# Shaping a nanobody against a Leptospiraceae anti-sigma factor antagonist

The surface this nanobody covers is a patch of helix and loop where hydrophobic side chains lie among lysines and asparagines. It belongs to the target, an anti-sigma factor antagonist from a Leptospiraceae bacterium.

Target sequence: MNISHTDRGTLTIIKLTGKFDIEQTEHFEASFAEIIARRPEIISLDMNELNFIDSSGMGALIKALNTVKNAGAEMILFGLKPMIMNVFKLAKLDSFFKVMTAEDFERKYGDDSD

Starting nanobody: QVQLVESGGGSVQAGGSLRLSCAASGNTDSIDLLGWFRQAPGKEREGVAALLVAFDFSYYADSVKGRFTVSLDNAKNTVYLQMNSLKPEDTALYYCAASDEIPRGLEIRPEDYEYWGQGTQVTVSA

A model of the two together, with the target as the first chain:
Amino acid sequence: MNISHTDRGTLTIIKLTGKFDIEQTEHFEASFAEIIARRPEIISLDMNELNFIDSSGMGALIKALNTVKNAGAEMILFGLKPMIMNVFKLAKLDSFFKVMTAEDFERKYGDDSD
Amino acid sequence: QVQLVESGGGSVQAGGSLRLSCAASGNTDSIDLLGWFRQAPGKEREGVAALLVAFDFSYYADSVKGRFTVSLDNAKNTVYLQMNSLKPEDTALYYCAASDEIPRGLEIRPEDYEYWGQGTQVTVSA
Repeated sequence: MNISHTDRGTLTIIKLTGKFDIEQTEHFEASFAEIIARRPEIISLDMNELNFIDSSGMGALIKALNTVKNAGAEMILFGLKPMIMNVFKLAKLDSFFKVMTAEDFERKYGDDSD
Repeated sequence: QVQLVESGGGSVQAGGSLRLSCAASGNTDSIDLLGWFRQAPGKEREGVAALLVAFDFSYYADSVKGRFTVSLDNAKNTVYLQMNSLKPEDTALYYCAASDEIPRGLEIRPEDYEYWGQGTQVTVSA
């Protein structure tokens, strides 16, 4: 899995590309710890290029949500493919996270200049 | 149906510890969420701690973080609340609760829980 991020003021967008499984949780947690240390108000996860997630990946996202809440920030997931949303539904996490379509996210948080 | 029975309440001096137990019986295999709540006289019931069973993930109200720990013994169908560094403001009737659904986010709200115990009293003296 590739992890990158972009800052737009107090909004940080983390892009997840590829497969989020047990082998990737340490990398995600380390990258996330660096980002939360900058004290963003909103952390969003761009999942448009995420093709796989298992229970280990979902557990890492639950831990991230708790860290964000403890920091007084907000976490948003966007651009989930239907297959990824189905994995969340099977784990009964489909309403647990704040989820947006990629279109709605860009409408609300998009940068008009670019 | 799920039945929940709390025990382990009592009186303790400030700085002390207590461990509450909540024994679950009935159709416990369907439970996805376990929680502890408390209610002081004249106040609304407030969330204390919760556990997402499938993920073995616990989370807490800000007022108890670092002092309280929730755990589950699956073999005994018993959930525990370890309460350390107790303060007079922790004085309340403590309730165990359970749900077969996972709510949105990490808030601990009474409306998200379907099954409730009778409560056990905790009294913390200054």

All structures and effects on binding here are a model's computed estimates, and none has been measured. Numbering runs sequentially along each chain, without an antibody scheme.

At the start, the binder's CDR2 residues L52, F55 and F57 gather around target I62. In CDR3, I102 and L106 lie against target F96, and G105 hydrogen-bonds to it backbone to backbone. Binder D32 forms a salt bridge with target K92, and binder K65, in the framework, hydrogen-bonds to target N70.

Every mutation is in the binder. Each variant is built on, and compared with, the working design, meaning the best so far.

## 1. How does D32->Y + L106->D + E107->K fare?

Prediction: It scores far below the starting design and has no reliable placement on the target. Binder D32 gives up the charge that pairs with target K92, while an acid replaces the leucine lying against target L65, N66 and F96. Either could be costly, and the new lysine near target K69 may contribute.

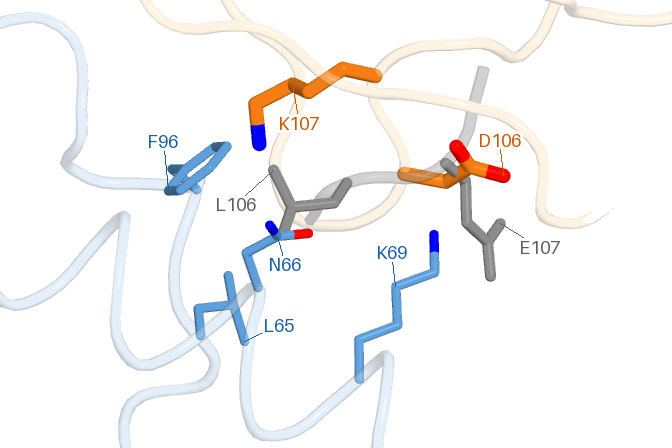
L106->D and E107->K, overlaid on the earlier pose, with old side chains gray, new ones orange and target L65, N66, K69 and F96 blue. Each close-up shows one of several predicted models, with close polar atoms joined by dashes; the discussion ignores those that don't recur across predictions.

## 2. What comes of A54->R + F55->H + E114->D?

Prediction: This variant scores above the start and becomes the working design. In CDR2, H55 keeps phenylalanine's contacts with target I62 and L93 and adds a hydrogen bond to the backbone of target A91. Where alanine made no lasting contact, R54 bonds to the backbone of target L90 and rests against K92, despite their like charges. Position 114 stays off the interface.

The new bonds plausibly outweigh the packing lost elsewhere (binder D32, L52 and I102 against target K92, I62 and L93, respectively), but no single mutation can be credited.

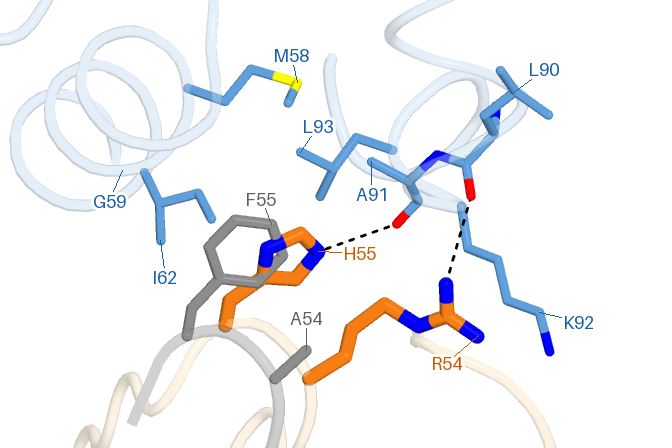
F55->H and A54->R beside target I62, L90, A91, K92 and L93.

## 3. What does H55->Q do?

Prediction: The variant scores far below the working design, with no dependable pose. Glutamine can form hydrogen bonds too, but it lacks the flat ring that histidine, like phenylalanine before it, sets against target I62 and L93. Polarity alone seems insufficient here.

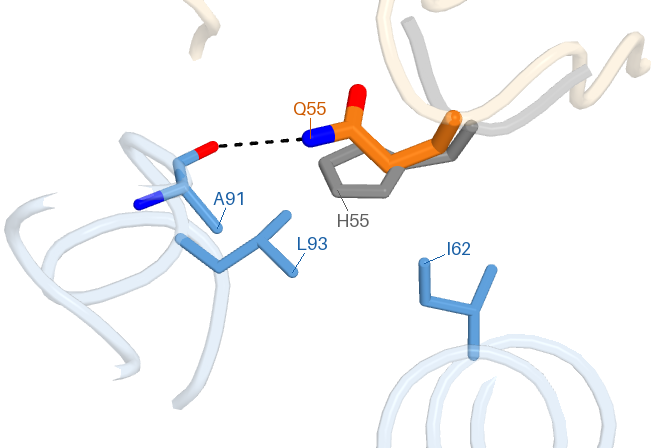
H55->Q near target I62, A91 and L93.

## 4. Where does R54->W + L106->A land?

Prediction: It scores far below the working design, and the model cannot place it with confidence. Tryptophan removes the arginine that bonds to the backbone of target L90. Alanine is probably too short to reach across target L65, N66, K69 and F96 as leucine does. The two effects cannot be separated.

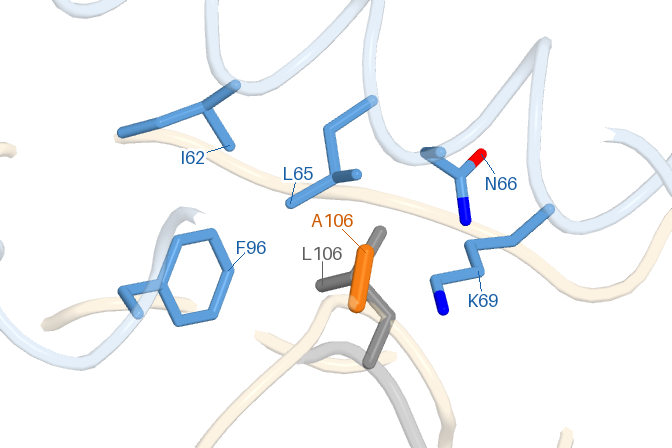
L106->A facing target I62, L65, N66, K69 and F96.

## 5. What is the effect of S58->T + E107->T?

Prediction: The pair scores above the working design and is carried forward. Position 58 in CDR2 has no lasting target contact before or after, and position 107 in CDR3 only grazes target K69 either way. The contacts do not explain the gain.

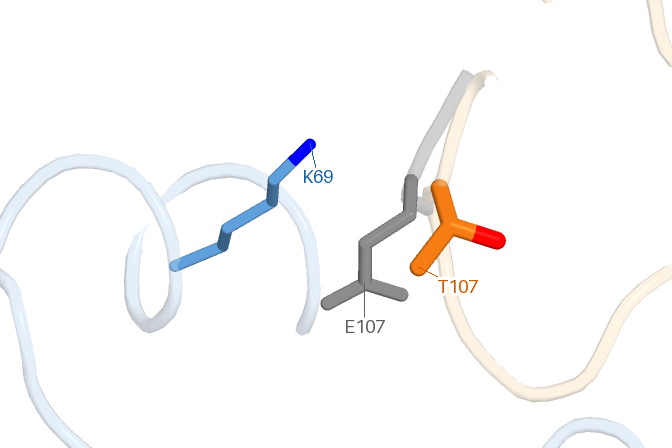
E107->T near target K69.

## 6. How does S30->W + R54->Q + P103->F compare?

Prediction: This combination scores far below the working design and finds no convincing pose. Binder S30, in CDR1, lies off the interface, but R54 contacts target L90 and K92, and P103 brushes target F96. Losing arginine's reach or proline's restraint on CDR3 could matter, as could adding two bulky rings.

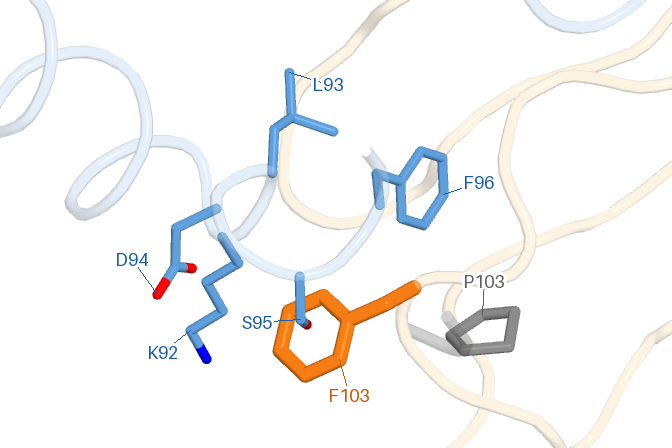
P103->F beside the target stretch from K92 to F96.

## 7. What happens with I102->M?

Prediction: Methionine scores above isoleucine, giving a new working design. Both lie against target K92 and F96. Binder P103 now settles onto F96 as well, although R54 loses its hydrogen bond to target L90. An unbranched, flexible side chain may let CDR3 fit more closely around the target's ring.

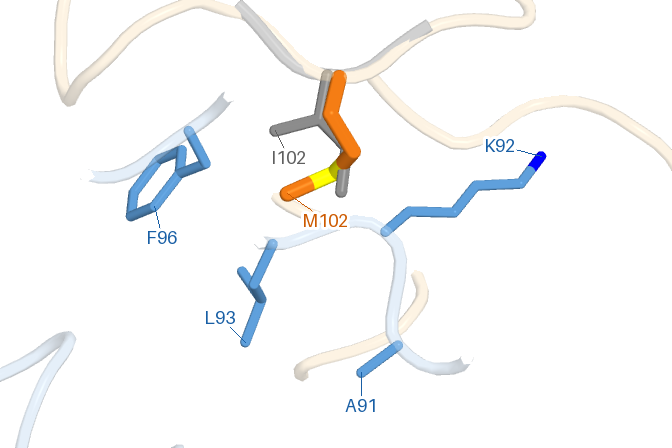
I102->M among target A91, K92, L93 and F96.

## 8. What follows from L52->W?

Prediction: It scores far below the working design, and its position on the target becomes uncertain. Binder L52 sits against target F96. Tryptophan is also hydrophobic, but its double ring is probably too large for that space.

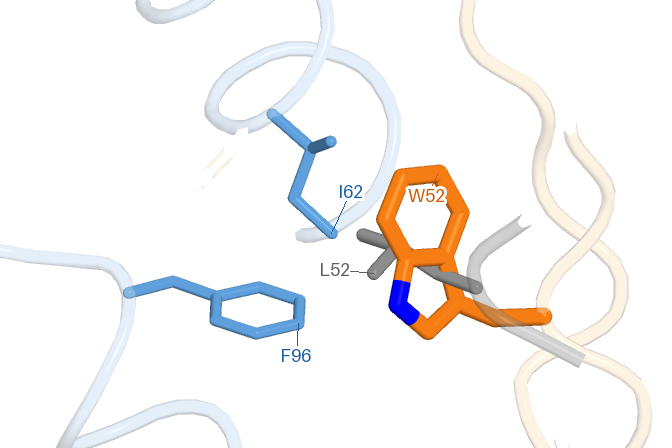
L52->W next to target I62 and F96.

## 9. How does D100->S turn out?

Prediction: The variant scores about level with the working design, which stays unchanged. Aspartate and serine alike make only glancing contact with target K92, suggesting that the charge at this CDR3 position contributes little.

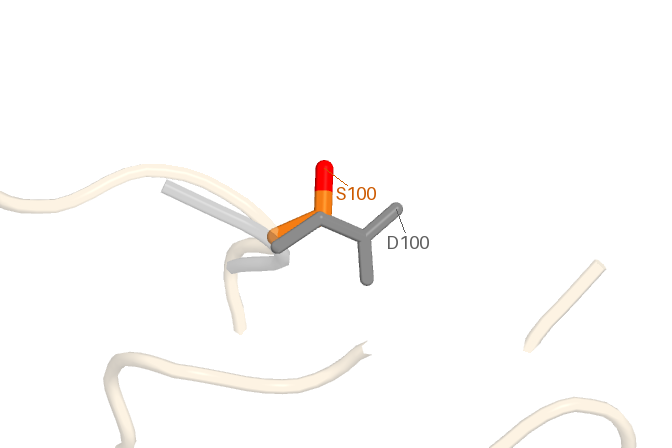
D100->S, with no target residue close enough to be drawn.

## 10. What does L106->H bring?

Prediction: Histidine scores below leucine and is not kept. It retains the contacts with target L65, N66 and F96, and adds both packing on target I62 and a hydrogen bond to its backbone. Extra contacts need not mean a better design: burying a polar ring in this largely hydrophobic spot may cost more than the bond returns.

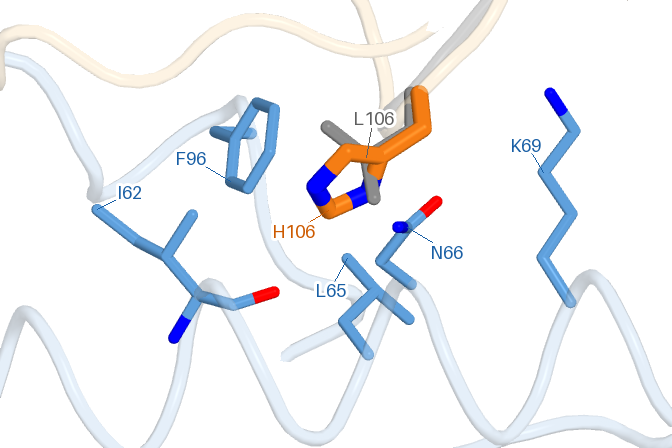
L106->H among target I62, L65, N66, K69 and F96.

## 11. Where does F57->L + R104->L stand?

Prediction: The pair scores far below the working design, without a trustworthy pose. Binder F57 spreads across target I62, K63 and N66, a surface leucine may cover less well. R104 only skims target S95 and F96, but its replacement removes a charge from CDR3 and could share the blame.

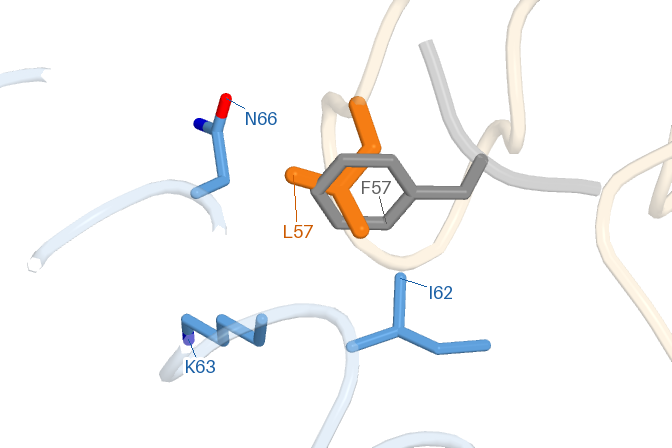
F57->L facing target I62, K63 and N66.

## 12. What results from L52->V?

Prediction: Valine scores far below leucine. The contact with target F96 disappears, presumably because the shorter side chain cannot reach it. Taken with the tryptophan variant, this suggests a space that calls for a closely matched size.

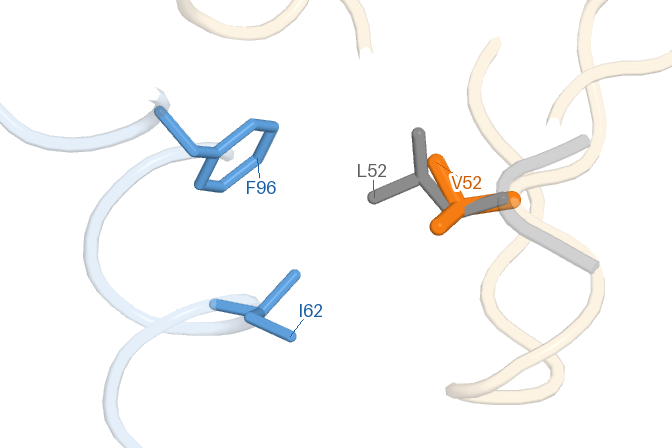
L52->V near target I62 and F96.

## 13. How does F57->E + R104->V + G105->F perform?

Prediction: It scores far below the working design, and no reliable complex emerges. Glutamate replaces the ring on target I62, K63 and N66 with a charge. Phenylalanine adds bulk where binder G105 bonds to the backbone of target F96, which may prevent that close approach. Neither effect can be separated from the change at 104.

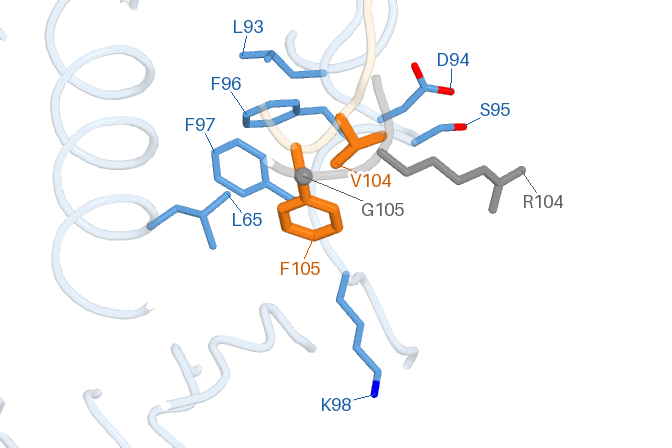
G105->F and R104->V, overlaid on the earlier pose, near target L65 and L93 through K98.

## 14. What is the outcome of F57->S + P103->S?

Prediction: These serines score far below the working design and leave the pose unresolved. They replace the ring covering target I62, K63 and N66 and the proline resting on target F96. The lost hydrophobic surface is a likely cause, though either mutation could dominate.

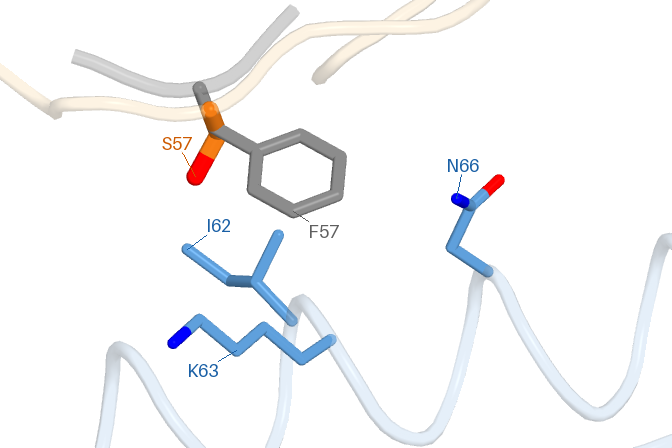
F57->S, overlaid on the earlier pose, by target I62, K63 and N66.

## 15. What does H55->V change?

Prediction: The variant scores far below the working design. Valine still touches target I62, but loses histidine's packing on target A91 and L93 and its hydrogen bond to the A91 backbone. Binder M102 also loses contact with target F96. As with glutamine, the missing ring offers an explanation.

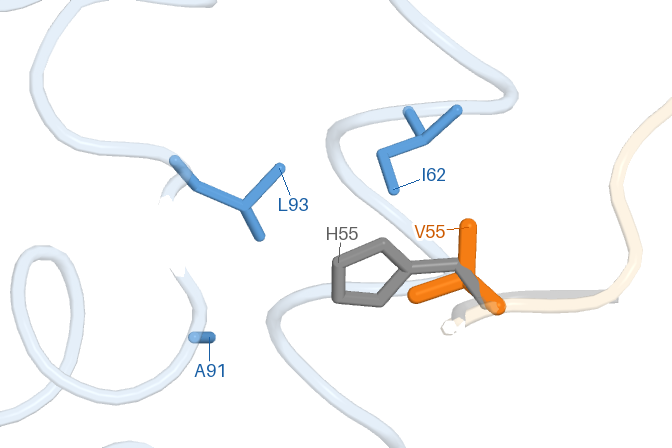
H55->V beside target I62, A91 and L93.

## 16. How does L52->R measure up?

Prediction: Arginine scores far below leucine, with no credible pose. It puts a long, charged side chain where leucine meets target F96. Like the tryptophan and valine results, this points to a snug hydrophobic space.

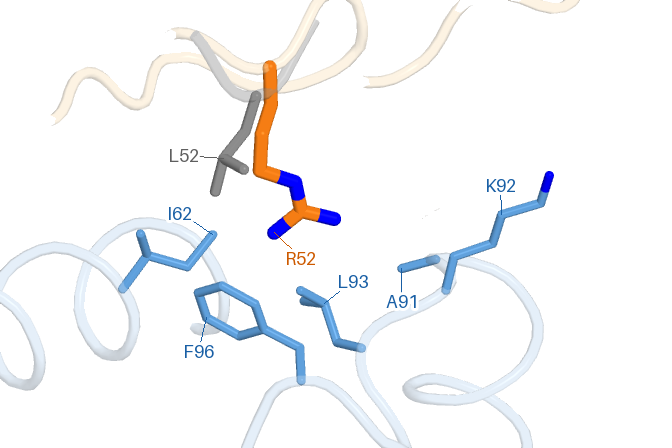
L52->R, overlaid on the earlier pose, near target I62, A91, K92, L93 and F96.

## The best design and what this target wants

The best design is variant 7, which carries A54->R + F55->H + S58->T + I102->M + E107->T + E114->D. It scores far above the start, and its interface is predicted with confidence.

Final sequence: QVQLVESGGGSVQAGGSLRLSCAASGNTDSIDLLGWFRQAPGKEREGVAALLVRHDFTYYADSVKGRFTVSLDNAKNTVYLQMNSLKPEDTALYYCAASDEMPRGLTIRPEDYDYWGQGTQVTVSA

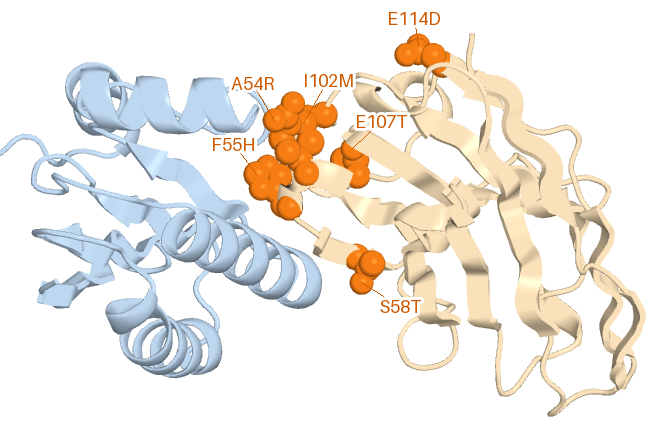
The whole final complex, with the target pale blue, the binder pale orange and side chains that differ from the start as orange spheres.

The predictions favor close-fitting hydrophobic side chains around target F96: leucine at binder positions 52 and 106, and methionine at 102. At binder position 55 they favor a ring against target I62 and L93, with histidine also bonding to the backbone of A91. Single mutations support these preferences.

The case for keeping binder F57 on the target helix, P103 and G105 against target F96, and D32 and R54 beside target K92 is less direct, because they change only in combinations. Binder K65 keeps its hydrogen bond to target N70 but is never varied.

The predictions argue against a larger, smaller or charged residue at 52, giving up the ring at 55, and trading leucine at 106 for a polar side chain, even one that gains a hydrogen bond.